# Reshaping a nanobody against ribosomal protein L7AE

The surface this nanobody covers on LSU ribosomal protein L7AE, from Eubacteriales, is a loop and a strand edge flanked by helices. It offers exposed backbone, hydrophobic patches and several acidic side chains.

Target sequence: MSENRIYSFIGLARKAGKVAAGDCAVESAIKRGKAACVILSEDASPNTEKKYLGICGAKGIPIIRFGARQRLGEILGKEMYSVIAVTDMGFASRIEEMIQDESNHDKLR

Starting nanobody: QVQLVESGGGLVQVGGSLRLSCVVSGSLGAPGPMGWYRQAPGKRREMVADIGFFGSTKYAGSVKGRFTISRDNAKKTSYLQMNNVKPEDTGVYYCRLKTVGDYWGQGTQVTVSS

The two are predicted to dock like this:
């Protein structure tokens, strides 16, 4: 239920032109200094995870695990996405907050 | 290869203050939300404070108004300022980094004495 809110808000960010989706677009957004945060799907491959941990670590870009590849694809207009970048600080801050709230709830269980 | 190193723990008198620090090191230490947790003897580990990369904060009700979490993103460091400490604040305090992985420090002991 609450994950659906997060997916919907990512969809809103995409409609506002503030999402880069997929490996190529995310790398480009990072190189151009446009990525405020990176979201890595929970089912991303180990190679993809290691790649973006390294890039984000070197650049000081926050990276957060969220979502399923298929669900991210559905909301962003493709079959699947393992990685996306949010290119607006406001959207990135709100998405991070929503994901953190969900994580803290699971921890208390 | 991510390490979280807590420091600043120790003995503090009731009503006193203590500042904890947590530094993230390691080549794969991508930034993300951070938090402080504590565990008293015989109790479960509990959240004390969380801070997002962009500065949003949350606190346990028992520490609101007394503790302040902050961070310095350039130094990859989180701080917990503990003011007006009480005996129930005694415990091991753990730093947490919630990036792609979920990383914990080894903990630092805080003991509140009368």
């Amino acid at each position: 239920m609450s994950e659906n809110r997060i997916y919907s808000f990512i969809g809103l960010a995409r409609k506002a032109g503030k999402v880069a989706a997929g490996d190529c677009a995310v790398e480009s957004a990072i190189k151009r200094g446009k990525a405020a945060c990176v979201i890595l799907s929970e089912d991303a491959s180990p190679n993809t995870e290691k790649k973006y941990l390294g890039i984000c670590g070197a650049k000081g870009i926050p990276i957060i695990r969220f979502g399923a590849r298929q669900r991210l694809g559905e909301i962003l207009g493709k079959e699947m996405y393992s990685v996306i970048a949010v290119t607006d600080m406001g959207f990135a801050s709100r998405i991070e907050e929503m994901i953190q709230d969900e994580s803290n709830h699971d921890k208390l269980r | 290869q991510v390490q979280l190193v807590e420091s600043g723990g120790g003995l503090v008198q009731v009503g006193g203050s203590l500042r904890l620090s947590c530094v993230v090191s390691g080549s794969l230490g991508a930034p993300g939300p951070m938090g402080w947790y504590r565990q008293a003897p015989g109790k479960r580990r509990e959240m004390v404070a969380d801070i997002g990369f962009f500065g949003s904060t949350k606190y346990a009700g028992s520490v609101k108004g007394r503790f302040t979490i902050s961070r310095d993103n350039a130094k990859k460091t989180s701080y917990l300022q503990m003011n007006n400490v009480k005996p129930e604040d005694t415990g091991v305090y753990y730093c947490r980094l919630k990036t792609v992985g979920d990383y914990w420090g080894q903990g630092t002991q805080v003991t509140v004495s009368s």

Residues are numbered sequentially along each chain, not by an antibody scheme. Every structure here, and every gain or loss in binding, is computed rather than measured.

At the start, the binder's Pro31 in CDR1 pairs its backbone with target Ile63. In CDR2, Phe53 rests on target Pro62, and Phe54 lies among target Pro62, Met89, Ala92, Ser93 and Glu96. In CDR3, Val100 meets target Leu40, Glu49, Leu53 and Ile63. Each step mutates the running best, and only an improvement is carried forward.

## Step 1: F53V, K58N, T99A

Do F53V, K58N and T99A strengthen how the binder holds onto the target? No, predicted binding gets much weaker. Val53 keeps the old ring's contacts, but Asn58 gives up a salt bridge to target Asp101, and Ala99 has no hydroxyl to bond with the backbone of target Ile63. These polar losses may explain the drop.

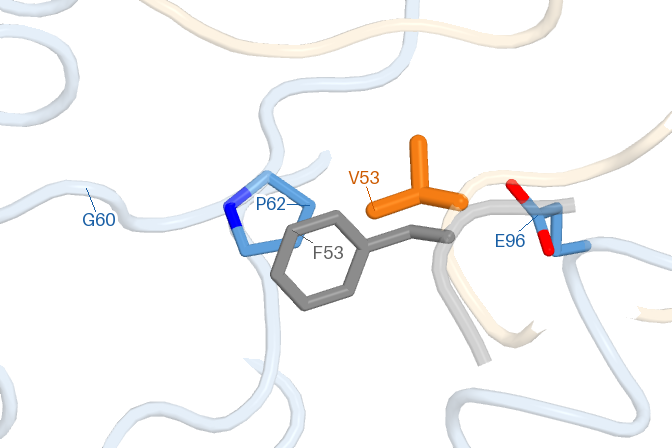
F53V near target Pro62 and Glu96, with the old side chain gray, the new one orange and target residues blue. These views use one predicted model apiece and draw its polar contacts as dashes; some don't hold up in repeat predictions, and the text doesn't count them.

## Step 2: L28I, G52I, F53M

After L28I, G52I and F53M, how well does this binder bind? Far less well, by prediction. Ile52 adds packing against target Ser93, Glu96 and Glu97, and Met53 still reaches target Pro62. However, binder Phe54 loses target Glu96, and binder Ala30 loses target Cys56. This mixed exchange does not explain so large a fall.

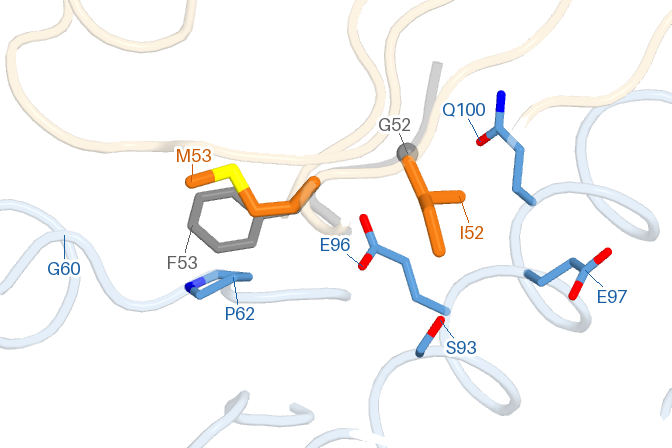
F53M and G52I near target Pro62, Ser93, Glu96 and Glu97.

## Step 3: P31Q, F54Y, R96L

Do P31Q, F54Y and R96L strengthen binding to the target? Yes, predicted binding improves, and all three enter the running best. Leu96 in CDR3 removes a positive charge beside target Lys107, plausibly relieving repulsion, and binder Tyr37 now leans on that lysine. Tyr54 gains a hydrogen bond to the backbone of target Ala36, while Gln31 loses proline's packing but keeps its backbone bond. No single mutation can take the credit.

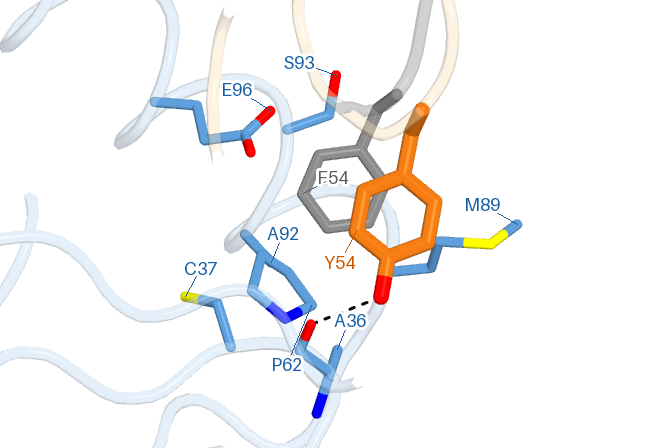
F54Y near target Ala36, Met89 and Ser93.

## Step 4: F53V, L96D, D102W

Are F53V, L96D and D102W harmful or helpful to the complex? Very harmful, in the model. Trp102 in CDR3 trades a salt bridge with target Lys107 for packing around it, Asp96 finds no stable partner, and Val53 stays against target Pro62. The lost charge pair or the missing ring at 53 could be responsible.

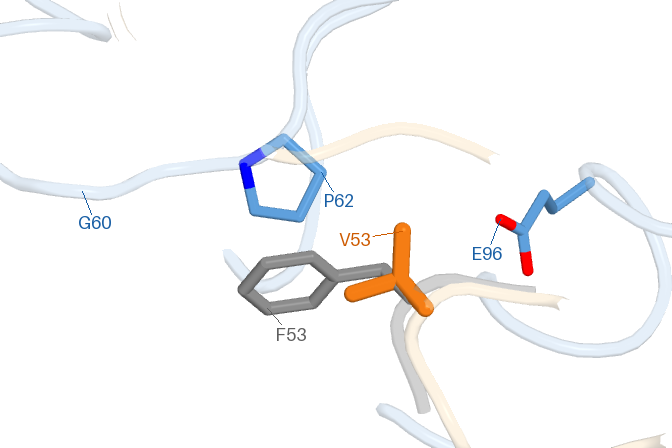
F53V beside target Gly60, Pro62 and Glu96.

## Step 5: P33R, F53L, L96E

Do P33R, F53L and L96E tighten the binder's hold? No, the computed hold is far weaker. Arg33 in CDR1 forms a salt bridge with target Glu96, and the binder's new Glu96 forms one with target Lys107. Yet Leu53 loses the backbone hydrogen bond to target Glu96, and binder Asp50 loses its bond to target Asn104. Exposed salt bridges compete with water and may repay little.

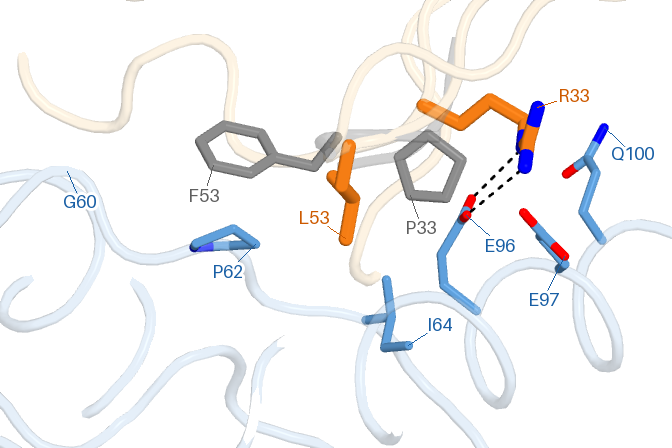
P33R and F53L near target Pro62, Glu96 and Gln100.

## Step 6: P33V, Y54A, T99S

After P33V, Y54A and T99S, how well does the nanobody bind? It is expected to bind far less well. Ala54 only grazes target Met89 and Ser93, where tyrosine lay snugly, and cannot bond to target Ala36. That vacancy is a likely cause, although Val33 also loses target Ile64 and Ser99 loses a backbone bond to target Arg65.

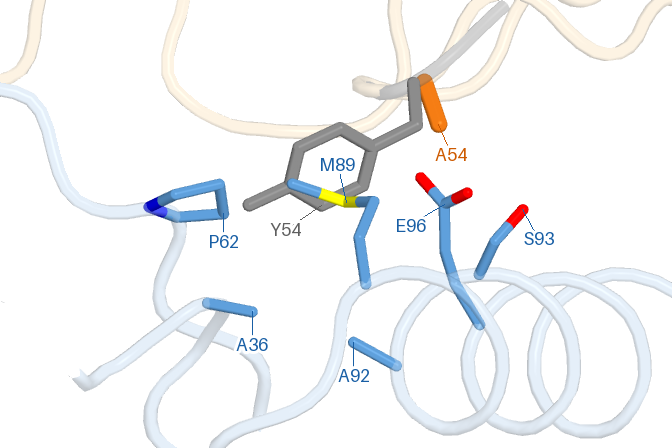
Y54A near target Ala36, Met89 and Ser93.

## Step 7: Q31F, G52S, D102Q

Do Q31F, G52S and D102Q strengthen binding? No, modelled binding falls sharply. Phe31 keeps the backbone bond to target Ile63 without adding packing, and Ser52 gains a hydrogen bond to target Ser93. Gln102 replaces the salt bridge to target Lys107 with hydrogen bonds. As in step 4, losing the charge of binder Asp102 may matter.

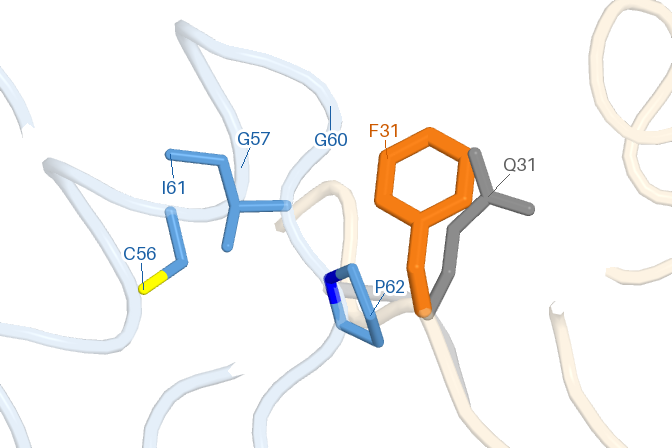
Q31F near target Gly60, Ile61 and Pro62.

## Step 8: F53K, S56R, T99I

Do F53K, S56R and T99I harm or help the complex? They are predicted to harm it greatly, leaving no reliable binding position from which to read contacts. Lys53 puts a charge where a ring covered target Pro62, and Ile99 lacks the hydroxyl that bonded to target Ile63. Either could contribute, and the part played by Arg56 is unknown.

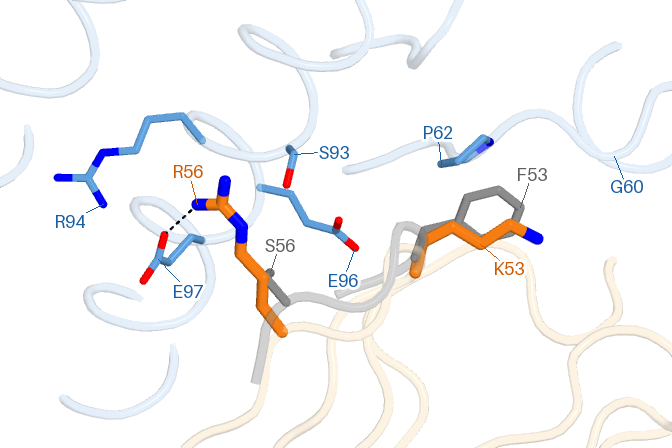
F53K and S56R with target Pro62, Ser93, Glu96 and Glu97.

## Step 9: G52L, Y54F, S56R

Do G52L, Y54F and S56R strengthen the binder's grip? Yes, the predicted grip is stronger, and this becomes the running best. Where glycine offered almost nothing, Leu52 lies against target Glu96, Glu97 and Gln100. Arg56 outreaches serine to form a salt bridge with target Asp101. Phe54 gives up the hydroxyl bond but adds packing with target Pro62, Ala92 and Glu96. CDR2 now seems to suit both the charge of this acidic helix and the carbon stems of its side chains.

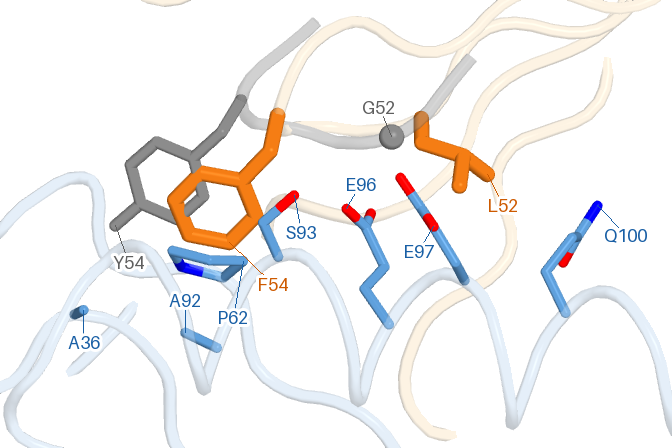
Y54F and G52L near target Pro62, Glu96, Glu97 and Gln100.

## Step 10: Q31L, F54L, V100T

After Q31L, F54L and V100T, how well does this design bind? Much less well, the prediction says. Leu31 gains packing, but Leu54 no longer reaches target Ala36. Thr100 loses target Leu40 and Ile63, along with the backbone bond to target Arg65. Threonine has nearly valine's shape, so its hydroxyl may be a poor match for this greasy patch.

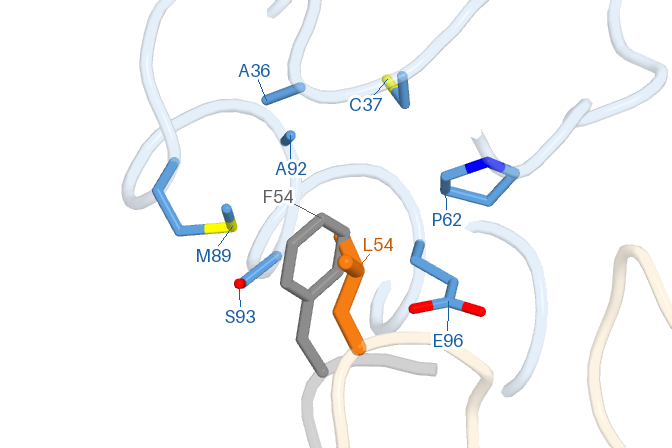
F54L near target Ala36, Pro62 and Met89.

## Step 11: L28Q, F54W, V100P

Do L28Q, F54W and V100P strengthen binding to the target? No, computed binding gets far weaker. Gln28 still touches target Leu53, but the bulkier Trp54 loses target Ala92 and Glu96. Pro100 retains only target Leu53 and loses the backbone bond to target Arg65, perhaps because its rigid ring reshapes CDR3.

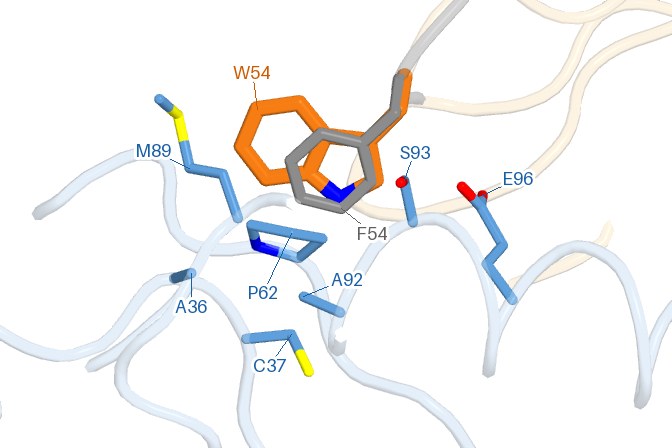
F54W near target Ala36, Met89, Ala92 and Glu96.

## Step 12: F54A, R56S, V100A

Are F54A, R56S and V100A harmful or helpful? Severely harmful in the model, which cannot place the binder with confidence. The mutations strip the ring that covered target Met89, the charge that paired with target Asp101 and the branches that reached target Leu40. Presumably too little remains to seat the loops.

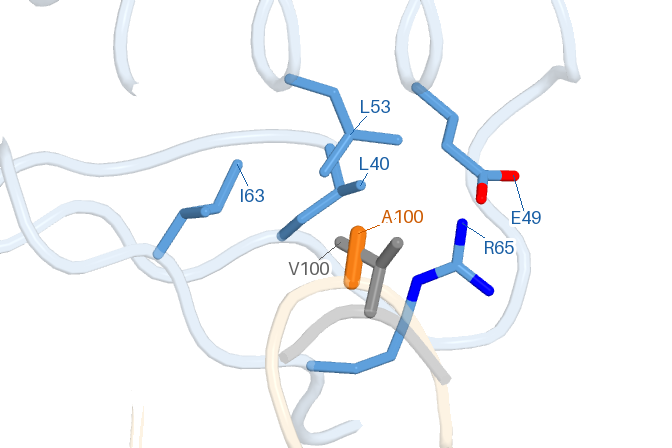
V100A with target Leu40, Glu49, Leu53, Ile63 and Arg65.

## Step 13: G32D, K58L, V100T

Do G32D, K58L and V100T improve how the binder holds on? No, predicted binding weakens, and the binder shifts position. Leu58 exchanges its salt bridge to target Asp101 for packing, neither Asp32 nor Thr100 keeps a stable contact, and binder Gln31 loses its backbone bond to target Ile63. One possibility is that CDR1 needs glycine at 32 to keep its shape.

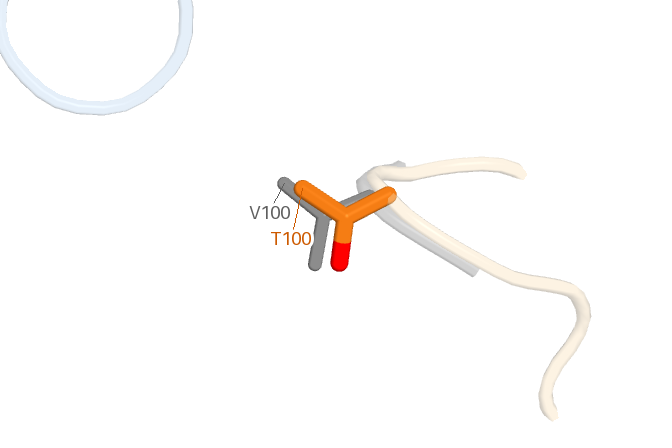
V100T, with the old binder laid onto the new pose.

## Step 14: D50N, F53Y, T99R

After D50N, F53Y and T99R, how well does the binder bind? Less well than before, by computation. Tyr53 adds a hydrogen bond to the backbone of target Gly60, but Arg99 only rests against target Ile63, where threonine bonded. Asn50 has no lasting contact, and binder Lys58 loses its salt bridge to target Asp101. The losses apparently outweigh the new bond.

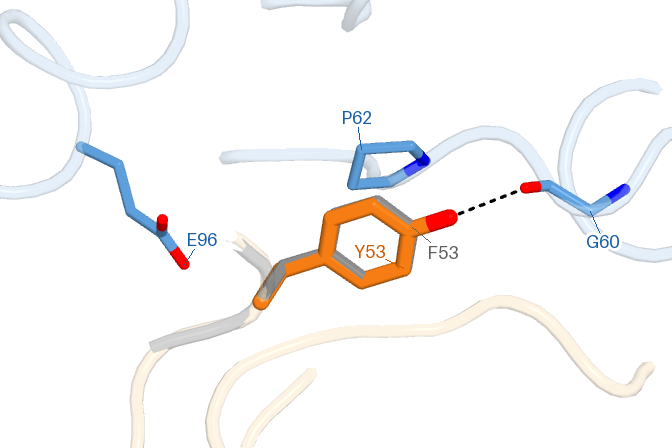
F53Y near target Gly60, Pro62 and Glu96.

## Step 15: L28Y, A30T, R56Y

Do L28Y, A30T and R56Y make binding stronger? No, it is predicted to be far weaker. Tyr28 touches target Leu53 as leucine did, and Thr30 loses alanine's faint contacts. Tyr56 stays against target Glu97 but cannot form the salt bridge to target Asp101, which suggests that arginine's charge is useful there.

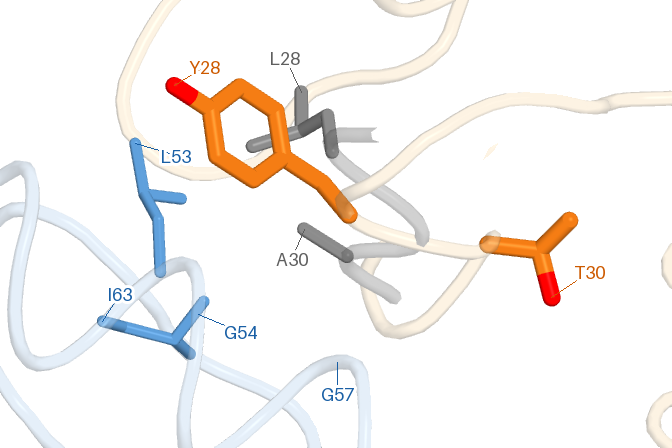
L28Y and A30T near target Leu53, Gly57 and Ile63.

## Step 16: G32F, D50E, T99R

Do G32F, D50E and T99R hurt or help the complex? They hurt the modelled complex badly. Phe32 reaches target Ile63 and Glu50 bonds to target Asn104. However, Arg99 loses threonine's bond to target Ile63, and binder Val100 loses its backbone bond to target Arg65. The new contacts may come at the cost of CDR3's fit along the strand.

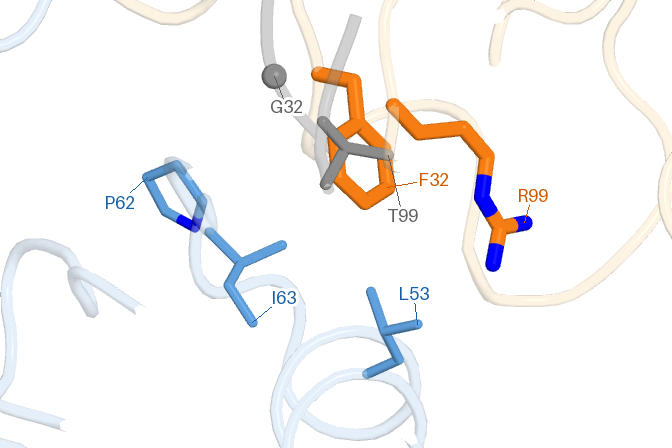
T99R and G32F near target Leu53, Pro62 and Ile63.

## Step 17: L52S, F53I, F54N

Do L52S, F53I and F54N strengthen the hold on the target? No, the expected hold is far weaker, and no dependable arrangement emerges. The old side chains covered the target from Pro62 across to Met89 and Gln100. Small, polar Ser52 and Asn54 probably cannot replace that hydrophobic cover.

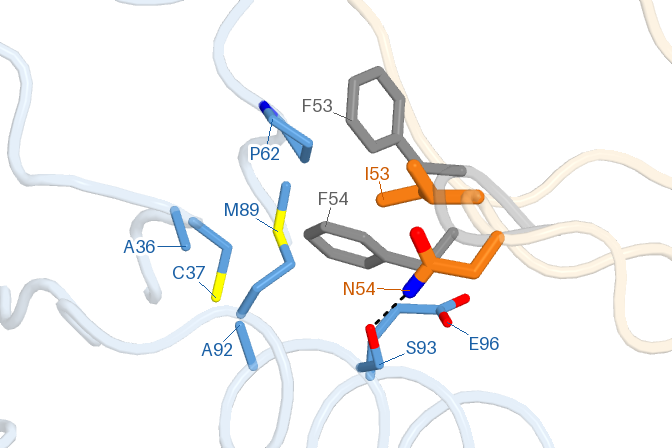
F54N and F53I with target Pro62, Met89 and Glu96.

## Step 18: G29S, G32K, F54K

After G29S, G32K and F54K, how well does this nanobody bind? Far less well, by prediction, and its placement is too uncertain to show contacts. Lys54 would bring a charge into the largely nonpolar site around target Pro62 and Met89. Replacing the two glycines, which only brushed the target, may also strain CDR1.

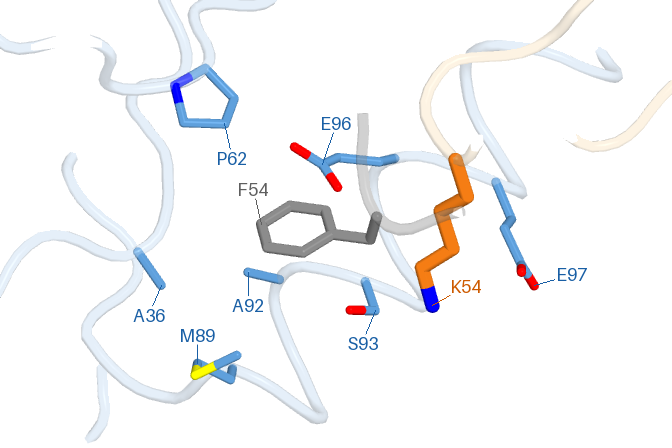
F54K with target Ala36, Pro62, Met89 and Glu96.

## Step 19: Q31P, P33L, G101Y

Do Q31P, P33L and G101Y strengthen binding to the target? Yes, predicted binding is stronger, and all three join the running best. Pro31 regains packing with target Gly60, Ile61 and Pro62, while Leu33 meets target Gln100 in place of Glu96. Where glycine had no partner, Tyr101 bonds to target Glu49 and covers Leu53. Together these gains seem to outweigh the loss of binder Thr99's hydrogen bond to target Ile63.

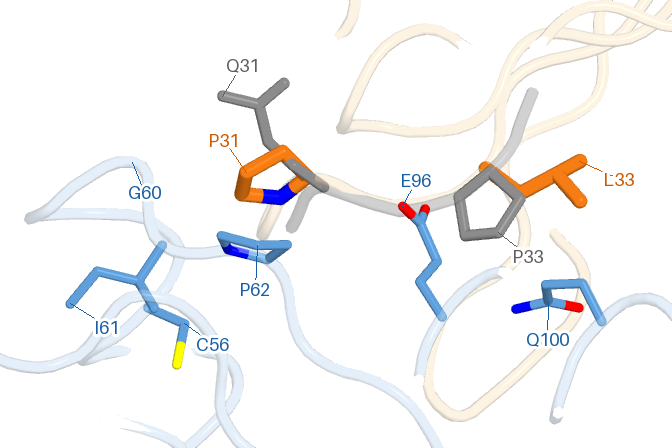
Q31P and P33L near target Gly60, Ile61, Pro62 and Gln100.

## What this target wants from a binder

The design from step 19 is the best overall, predicted to bind far better than the start and with a confidently modelled interface. It carries P33L, G52L, S56R, R96L and G101Y, while positions 31 and 54 are back to their original residues.

Final sequence: QVQLVESGGGLVQVGGSLRLSCVVSGSLGAPGLMGWYRQAPGKRREMVADILFFGRTKYAGSVKGRFTISRDNAKKTSYLQMNNVKPEDTGVYYCLLKTVYDYWGQGTQVTVSS

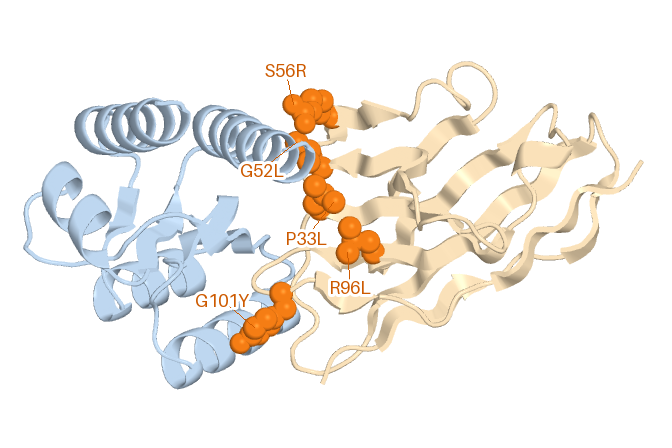
The final complex, with the target pale blue, the binder pale orange and side chains that differ from the start as orange spheres.

The predictions favor two hydrophobic anchors on the binder: phenylalanine or tyrosine at 54, facing target Met89, and valine at 100, facing target Leu40 and Leu53. Between them, binder Pro31 pairs with the target strand and Phe53 covers target Pro62. Along the acidic helix they favor binder Leu52 for packing and Arg56 and Lys58 for charge. In CDR3 they favor Tyr101 toward target Glu49, with neutral Leu96 and acidic Asp102 near target Lys107.

They disfavor small or strongly polar residues at the anchors, replacing binder Gly32 or Phe53, and trading established salt bridges for extra packing. Because every step changes three residues together, each of these preferences remains an inference.